The starting design is an 81-residue minibinder made of two helices and a connecting loop, modelled against cytidine deaminase, the enzyme that converts cytidine to uridine. All the structures and outcomes here are computed by a structural model: plausible predictions, but untested by experiment.

Target: MQSLKVVEFDKLDTTIQELLREATKAREFAYCPYSNFSVGACLQCEDGTLYRGCNVENAAYPAGICAERTAFVKAISEGKSKFKSLAVIANQEKFITPPCGICRQFMSEFDDITVYLAKPTLESATVLKLSELLPFQFQLNSDFTF

Starting binder: GHHHEEEMEEQLEEMMEKFEEKMEAWLDHLEWLLRELYEQEGDGMSPEEFEEILAAEKEQYKMDFLMLMAFQIMRFLRKFQ

Predicted structure:
């Protein structure tokens, strides 16, 4: 069974350290009155530009948006189309929570970015490619061709 | 013609089988991922607490999948209208 890749914070590139710190800051703006589960994200575009995002819950679950998607839609709506890395920080100090299924599917539409998952304490990060997070994404040609 | 309806039913059945396989793969992968995260980064969390989180995450993940599946089915059915 394959082990997850875990990297100590001090051994991460300084750019990734910044990405994780920005995701931590983004978490404080979350709107999560229903779960009290705040999430922050920070997306690094290929040109180096950073976009922070936080989750925004809705009483009707499908109307809410995750932190990861918030960062992506901000970047895309400013004309970015090439992405490199994503940091995700959740309000859980005992455990690392990965992106939800909707966010994984959303992100799979774009580049196979590197995802950094960490606790708010920023002691280490679990490093994954997006393709490792969603093994069988929904795809137009494989799901709809008839 | 009536062969459109038979073709639709056959394709829908095939889609549903593929969706079931995909959902099982999603849930299996999520469980593997969460157990690995617990093993490596779950300091201070009891096994009982983890199992509660795992169950809740699997349920949410299944709901995410079913919502995506429903939209895919609606797109397919629109093709036959």
């Amino acid at each position: 069974m394959q082990s997850l890749k875990v990297v100590e914070f001090d051994k991460l590139d300084t750019t990734i350290q910044e990405l994780l710190r920005e995701a931590t800051k983004a978490r404080e703006f979350a709107y999560c009155p229903y779960s009290n589960f705040s999430v922050g994200a920070c997306l690094q575009c290929e040109d180096g530009t950073l976009y922070r995002g936080c989750n925004v819950e809705n009483a009707a679950y499908p109307a809410g948006i995750c932190a990861e998607r918030t960062a992506f839609v901000k970047a895309i709506s400013e004309g970015k189309s090439k992405f490199k890395s994503l940091a995700v920080i959740a309000n859980q100090e005992k455990f690392i929570t990965p992106p939800c299924g909707i966010c994984r599917q959303f992100m799979s539409e774009f580049d196979d970015i590197t995802v950094y998952l960490a606790k708010p304490t920023l002691e280490s990060a679990t490093v994954l490619k997006l393709s490792e997070l969603l093994p069988f994404q929904f795809q137009l040609n494989s799901d709809f061709t008839f | 013609g009536h062969h459109h309806e038979e073709e639709m039913e056959e394709q829908l059945e095939e889609m549903m089988e593929k969706f079931e396989e995909k959902m099982e793969a999603w849930l299996d992968h999520l469980e593997w991922l969460l157990r690995e995260l617990y093993e490596q980064e779950g300091d201070g969390m009891s096994p009982e607490e983890f199992e509660e989180i795992l169950a809740a995450e699997k349920e949410q993940y299944k709901m995410d999948f079913l919502m995506l599946m429903a939209f895919q089915i609606m797109r397919f059915l629109r093709k036959f209208q």

The binder's first helix runs along the target from Phe146, past Phe138 and Pro135, to a largely nonpolar patch formed by Leu4, Phe95, Ile96 and Pro98. The loop passes the target's Lys94, and the second helix returns over the target's Gly101, Ile102 and Phe138. Mutations are always in the binder, and each candidate is built from and compared with the current lead, initially this design.

How is predicted binding affected by Gln11 to Leu and Tyr61 to Met? It isn't, really, so the lead stays. Leu11 rests on the target's Phe146 as glutamine did. Met61 still touches the target's Gly101 but gives up the tyrosine's contact with Cys100 and hydrogen bond to Arg104. That bond appears dispensable, though new packing of the binder's Glu14 and Met15 on the target's Phe146 may compensate.

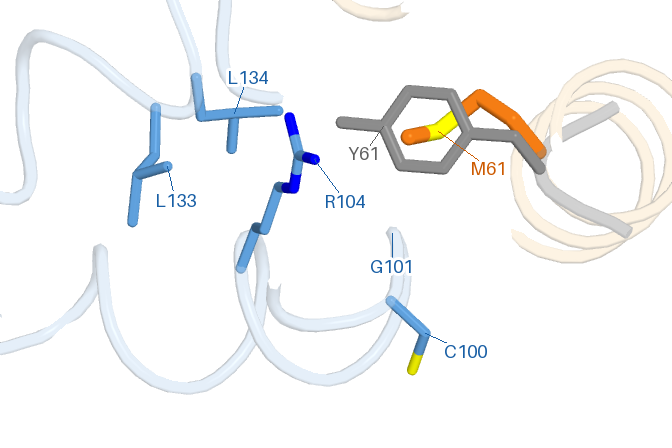
Tyr61 to Met near the target's Cys100, Gly101 and Arg104, with the old side chain gray, the new one orange and target residues blue. The close-ups each come from a single predicted structure, whose polar contacts are dashed; the text goes by what most predictions agree on, which may be fewer bonds.

After Glu49 to Leu, Glu57 to Gln, Phe65 to Tyr and Leu68 to Trp, is the binder expected to attach better? No, far less well, and the model cannot place it reliably. Leucine cannot keep Glu49's salt bridge to the target's Lys94. Phe65 and Leu68 both lay against the target's Phe138, with Leu68 also meeting Ile102 and Gln105, so larger side chains may crowd this spot.

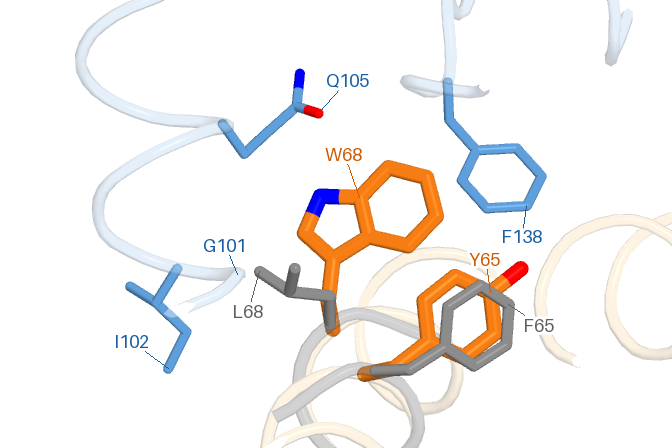
Leu68 to Trp and Phe65 to Tyr beside the target's Ile102, Gln105 and Phe138.

Is the candidate with Leu33 to Gly, Ile53 to Asn and Tyr61 to Glu predicted to be better, worse or tied? Worse, with an uncertain binding position. Leu33 covered the target's Leu4 and Pro98, and Ile53 its Phe95. Glycine and asparagine remove that nonpolar surface, and glycine also tends to loosen helices. Glu61 might have paired with the target's Arg104, but there is no dependable structure to check.

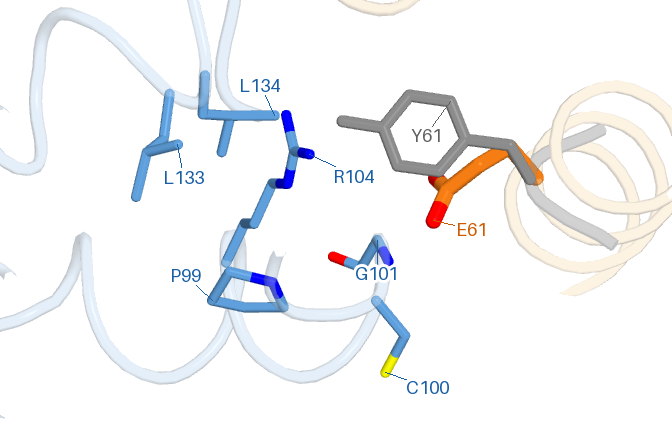
Tyr61 to Glu, overlaid on the earlier design's pose, near the target's Cys100, Gly101 and Arg104.

What do Glu36 to Lys and Phe50 to Leu do to modelled binding? They weaken it greatly, leaving no trustworthy pose. Glu36 lay against the target's Leu4, and Phe50 against its Phe95. Losing the contact between aromatic rings is a plausible cause, although the charge reversal could also matter.

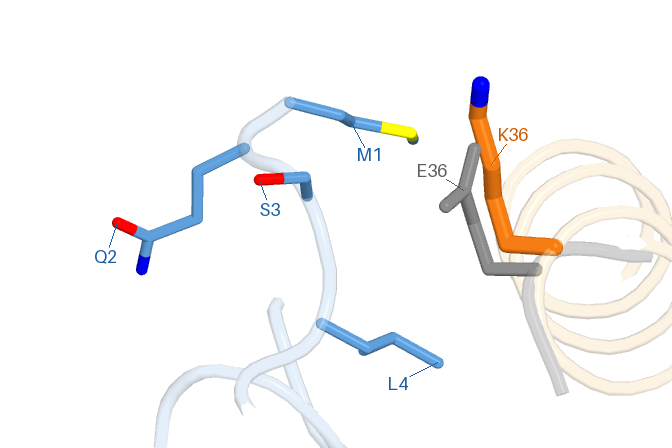
Glu36 to Lys beside the target's Met1, Gln2, Ser3 and Leu4.

Would the binder be predicted to hold on better with Leu30 to Met, Glu36 to Tyr, Glu41 to Ala and Phe65 to Met? No, less well, and its placement becomes doubtful. Alanine cannot reproduce Glu41's hydrogen bond to the target's Ser124, methionine removes the ring that met the target's Phe138, and tyrosine adds bulk beside its Leu4. Any of these could contribute.

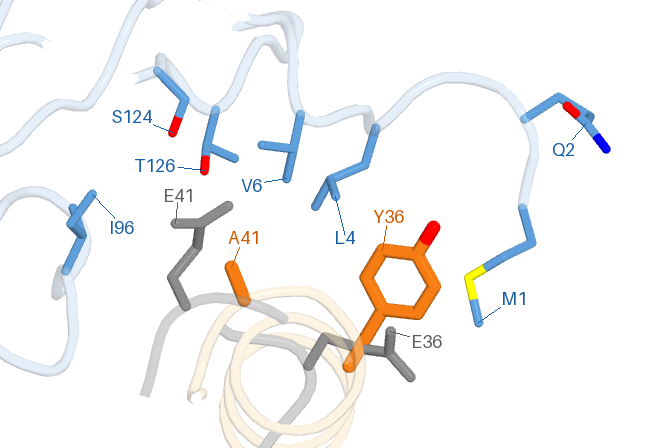
Glu41 to Ala and Glu36 to Tyr near the target's Leu4, Ile96 and Ser124.

Where does the prediction put Met15 to Phe, Leu30 to Glu, Glu36 to Leu and Met45 to Ile: better, worse or tied? Better, and this candidate becomes the current lead. Met15 only grazed the target's Asp143, whereas Phe15 packs against its Phe144. Leu30 hardly reached the target's Arg104, whereas Glu30 forms a salt bridge with it. Leu36 offers the target's Leu4 a nonpolar partner, and Ile45 keeps the contacts with its Lys94 and Phe95. The new aromatic and charged pairings are likely contributors, though neither is tested alone.

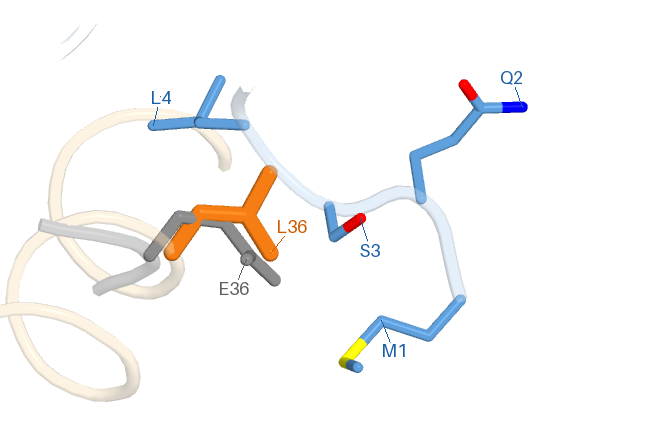
Glu36 to Leu beside the target's Met1, Gln2, Ser3 and Leu4.

How does predicted binding respond to His29 to Thr, Glu41 to Gln and Tyr61 to Met? Positively, and all three mutations are carried forward. In the preceding lead, Glu41 only skimmed the target; Gln41, whose amide can donate as well as accept, hydrogen-bonds to the target's Thr126. Thr29 gives up histidine's bond to the backbone of the target's Glu132 but stays against Leu133 and Pro135. Met61 again keeps only the target's Gly101. Since it earlier appeared in a tie, the gain may owe more to the other two mutations.

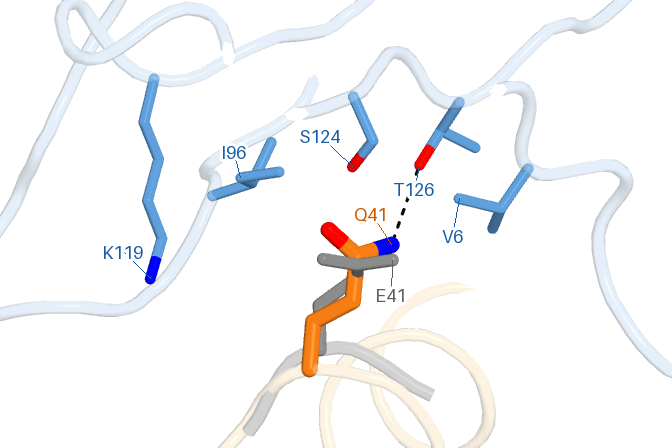
Glu41 to Gln among the target's Val6, Ile96, Lys119 and Thr126.

Do Glu39 to Leu, Asp64 to Ala and Phe65 to Gln make for better attachment in the model? No, it is much poorer, with no reliable arrangement of the complex. Asp64 hydrogen-bonded to the backbone of the target's Gly101, which alanine's side chain cannot do. Glutamine puts a polar group where Phe65 met the target's Phe138. Both losses seem more serious than altering Glu39's contact with the target's Met1.

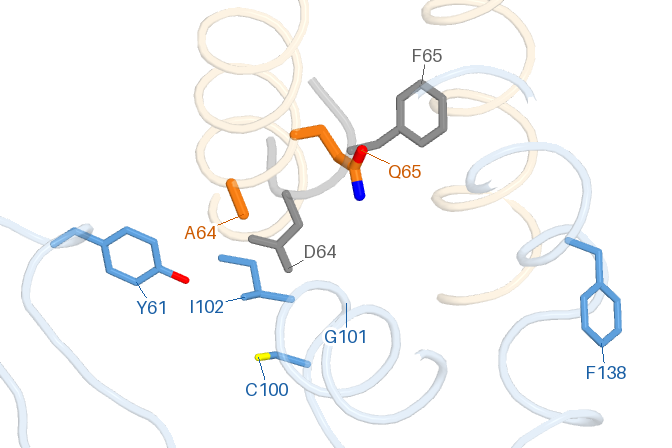
Asp64 to Ala and Phe65 to Gln near the target's Tyr61, Gly101, Ile102 and Phe138.

Better, worse or a tie: what is predicted for Phe15 to Met, Thr29 to Asn, Glu30 to His and Leu36 to Glu? Worse. Asn29 regains the backbone bond to the target's Glu132 but leaves Leu133. His30 touches the target's Pro98 and hydrogen-bonds to Arg104, in place of the salt bridge. Glu36 keeps the target's Leu4 but loses Met1, Gln2 and Ser3, while Met15 meets its Phe144 and Phe146 without a ring of its own. The new hydrogen bonds apparently do not repay what is lost.

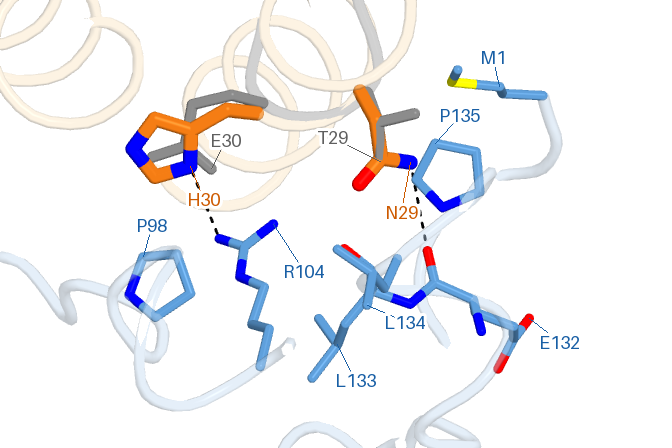
Thr29 to Asn and Glu30 to His near the target's Pro98, Arg104, Glu132 and Pro135.

What happens to computed binding with Phe15 to Met, Leu37 to Met, Glu57 to Asp and Asp64 to Met? It falls sharply, and the model is unsure where the binder sits. Leu37 nestled among the target's Leu4, Phe95, Ile96 and Pro98, where a flexible methionine may fit less snugly. Asp64's bond to the target's Gly101 backbone is again forfeited, as is the ring at position 15. Glu57 had no lasting contact to lose.

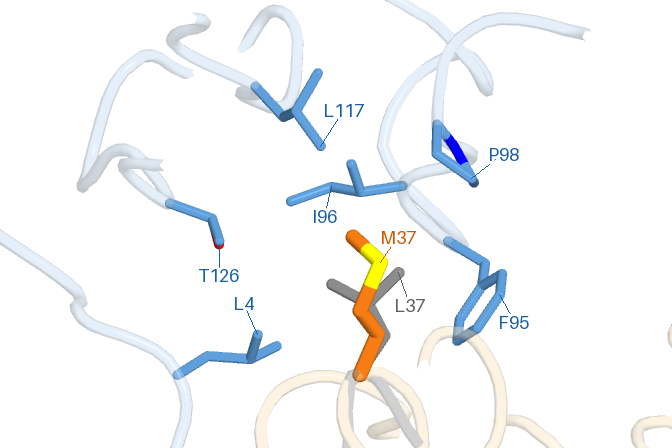
Leu37 to Met among the target's Leu4, Phe95, Ile96 and Pro98.

With Glu17 to Ala, Gln40 to His, Gly42 to Ser and Met69 to Glu, should we expect the binder to attach better? No, it is predicted to attach less well. His40 still touches the target's Leu4 but loses glutamine's hydrogen bond to that residue's backbone and its contact with Ser3, a plausible cause. Position 17 stays clear of the target, Ser42 only brushes it, and Glu69 lies against the target's Phe138 as methionine did.

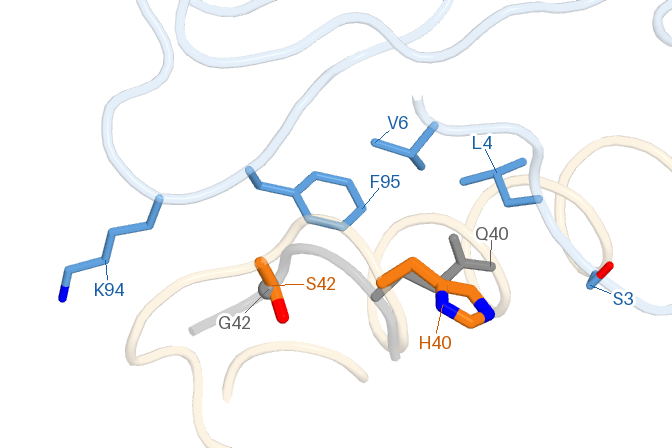
Gln40 to His and Gly42 to Ser near the target's Ser3, Leu4, Lys94 and Phe95.

Does the model make Gln11 to Lys with Asp43 to Leu better, worse or a tie? Worse. Gln11 grazed the target's Thr145, and Lys11 finds no steady partner. Leu43, like the aspartate, only brushes the target's Lys94, and now also Lys119. Removing a negative charge near lysines could hurt, but such faint contacts explain little.

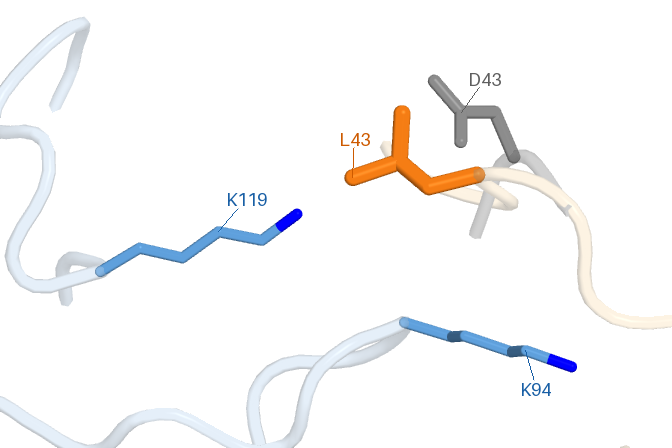
Asp43 to Leu near the target's Lys94 and Lys119.

How is predicted binding affected by Phe65 to Trp, Ile73 to Tyr and Phe80 to Ala? Very negatively. Trp65 still meets the target's Phe138, but the binder's Trp26 loses its contact there, suggesting that the larger ring disturbs its neighbours. Positions 73 and 80 also lose their light touches on the target's Phe144 and Phe146.

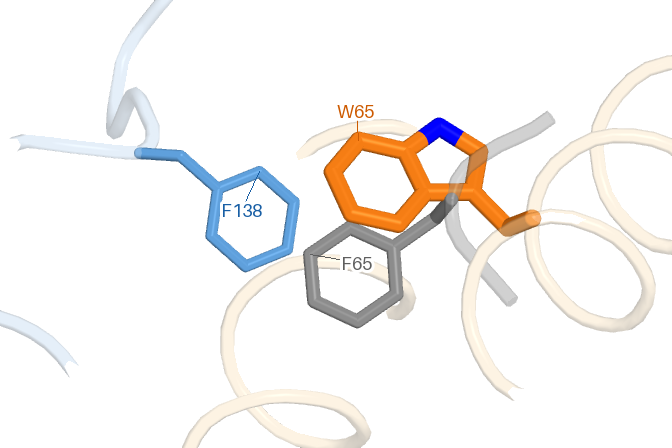
Phe65 to Trp beside the target's Phe138.

Is tighter attachment predicted after Leu33 to Glu, Leu37 to Phe and Lys79 to Arg? No, far weaker, and no convincing pose emerges. Leu33 sat among the target's Leu4, Pro98 and Leu133, a nonpolar setting where burying a charge is probably costly. Phe37 adds bulk to the same patch, while Arg79 is a mild change at a position facing the target's Phe146.

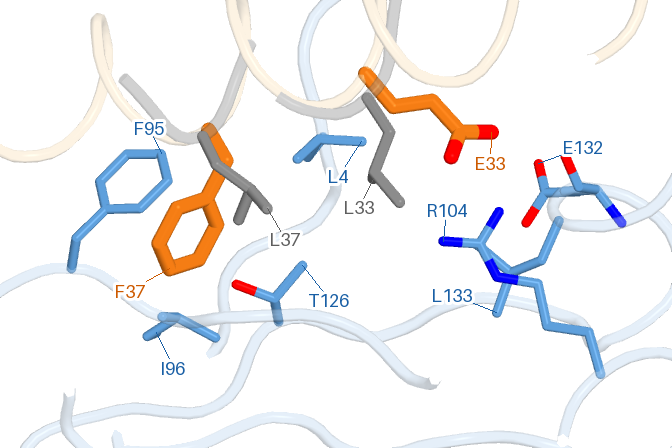
Leu37 to Phe and Leu33 to Glu, overlaid on the earlier design's pose, near the target's Leu4, Phe95, Ile96 and Leu133.

Would you call the Phe19 to Asn and Met69 to Glu candidate better, worse or tied? The prediction is better, making it the current lead. Phe19 lay against the target's Phe138 and Phe144, while Asn19 scarcely touches Phe138. However, the binder's Phe15 now reaches that ring, and its Gln11 hydrogen-bonds to the backbone of the target's Thr145. The smaller residue may let its neighbours settle more closely. Glu69 keeps its contact with the target's Phe138; having also appeared in a losing candidate, it is no sure benefit by itself.

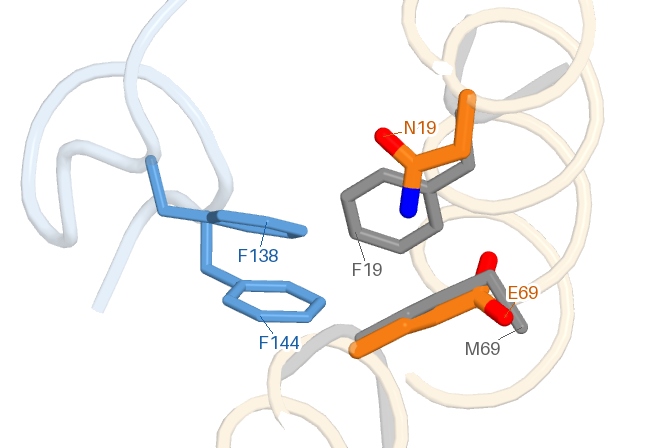
Phe19 to Asn and Met69 to Glu near the target's Phe138 and Phe144.

What effect do Asn19 to Leu, Leu33 to Ala and Leu37 to Tyr have on modelled binding? A strongly negative one, with the binder's position left unresolved. Alanine is probably too short to cover the target's Leu4, Pro98 and Leu133, and tyrosine brings bulk and a hydroxyl to the patch by its Phe95 and Ile96. Leu19 also enlarges the nonpolar surface where asparagine only grazed the target's Phe138.

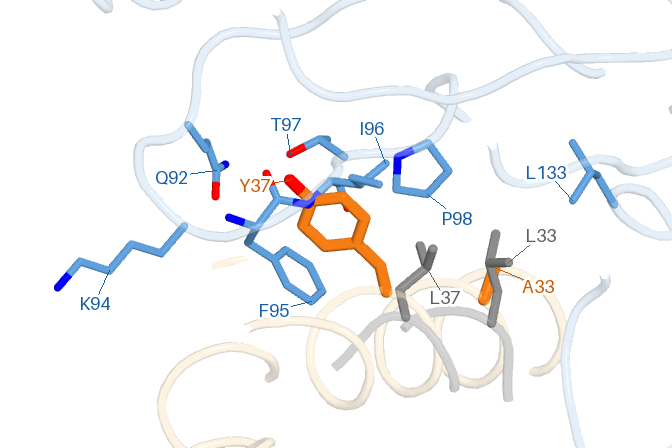
Leu37 to Tyr and Leu33 to Ala, overlaid on the earlier design's pose, near the target's Phe95, Ile96, Pro98 and Leu133.

Does the binder attach better in the model after Asp43 to Ser and Lys79 to Arg? No, about as before, so neither is kept. Ser43 loses the main-chain hydrogen bond that Asp43 had come to make with the target's Lys94, and Arg79 rests on the target's Phe146 as lysine did. Both positions seem to tolerate these polar replacements.

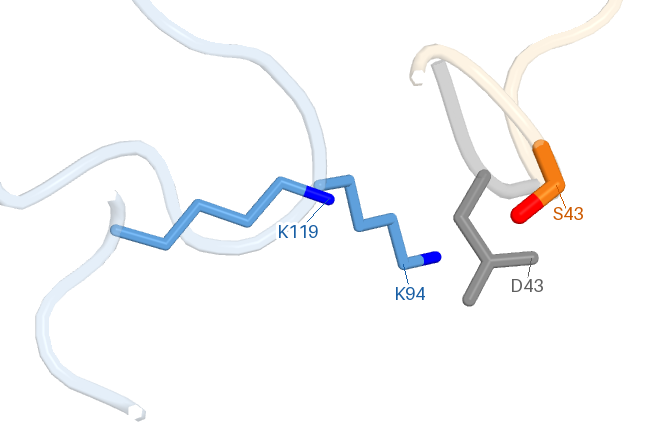
Asp43 to Ser near the target's Lys94 and Lys119.

Is the forecast for Asn19 to Tyr and Phe65 to Ile better, worse or a tie? Much worse. Tyr19 makes no lasting target contact. Ile65 still touches the target's Phe138, but a branched side chain may be a poor substitute for a flat ring. Farther away, the binder's Gln41 loses the target's Val6 and Ile96, hinting at a wider shift.

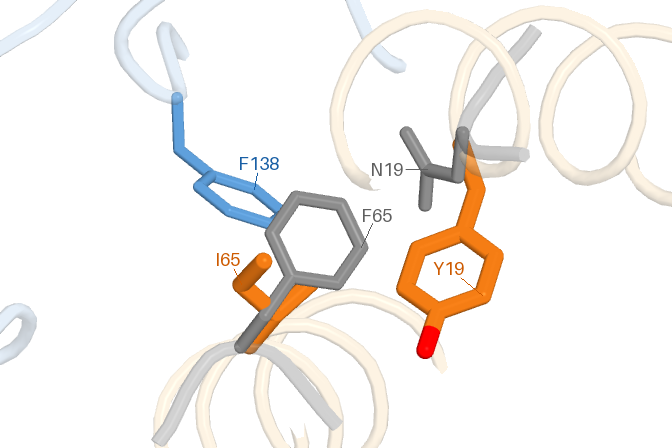
Phe65 to Ile and Asn19 to Tyr, with the target's Phe138.

How does predicted binding fare with Leu37 to Phe and Gln41 to Leu? It declines. Phe37 keeps leucine's partners and also reaches the target's Leu117, but the binder's Trp32 and Leu33 come away from the target's Leu4. Leu41 retains the target's Val6 while losing Ile96 and the hydrogen bonds to Lys119 and Thr126. Extra nonpolar bulk seems a poor exchange for the earlier fit.

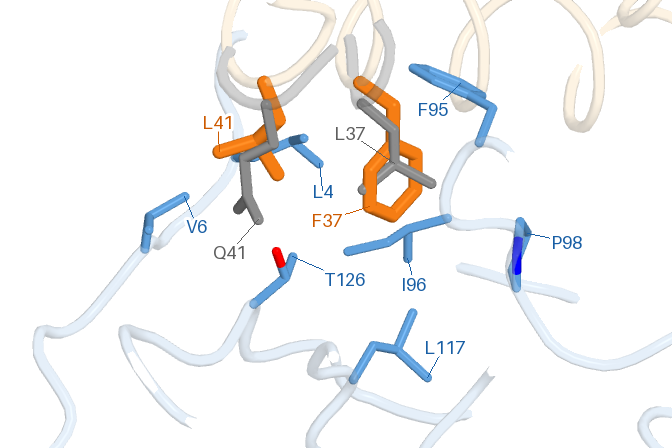
Leu37 to Phe and Gln41 to Leu among the target's Leu4, Val6, Ile96, Leu117 and Thr126.

The best design overall is the lead established by Phe19 to Asn and Met69 to Glu. It also carries Met15 to Phe, His29 to Thr, Leu30 to Glu, Glu36 to Leu, Glu41 to Gln, Met45 to Ile and Tyr61 to Met. It is predicted to bind far better than the starting design, and its interface is modelled with confidence.

Final binder: GHHHEEEMEEQLEEFMEKNEEKMEAWLDTEEWLLRLLYEQQGDGISPEEFEEILAAEKEQMKMDFLMLEAFQIMRFLRKFQ

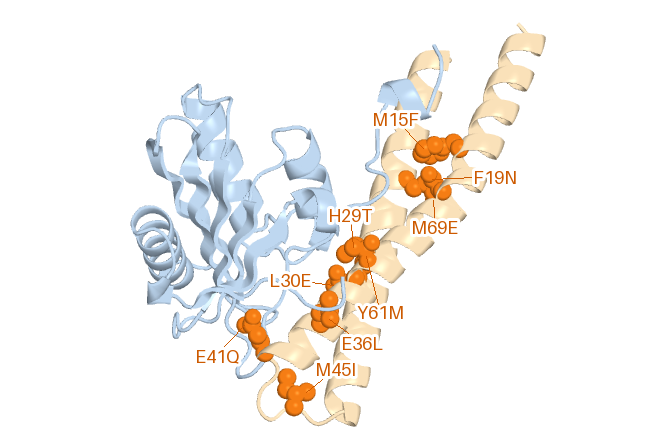
The final complex, with the target pale blue, the binder pale orange and side chains that differ from the start as orange spheres.

For this target, the predictions favor closely fitted nonpolar side chains on two patches. Around the target's Leu4, Phe95, Ile96 and Pro98, they favor leucines at binder positions 33, 36 and 37, with Phe50 alongside. Around the target's Phe138 and Phe144, they favor the binder's Phe15, Trp26, Phe65 and Leu68, with a small polar residue at 19.

They also favor well-placed polar partners: the binder's Glu30 for the target's Arg104, Gln40 for the Leu4 backbone, Gln41 for Thr126, and Asp64 for the Gly101 backbone. Because mutations always came in groups, each individual preference is an inference. The predictions argue against shrinking or charging Leu33, putting aromatic rings at 37, replacing Phe65, or giving up the hydrogen-bonding side chains at 40, 41 and 64.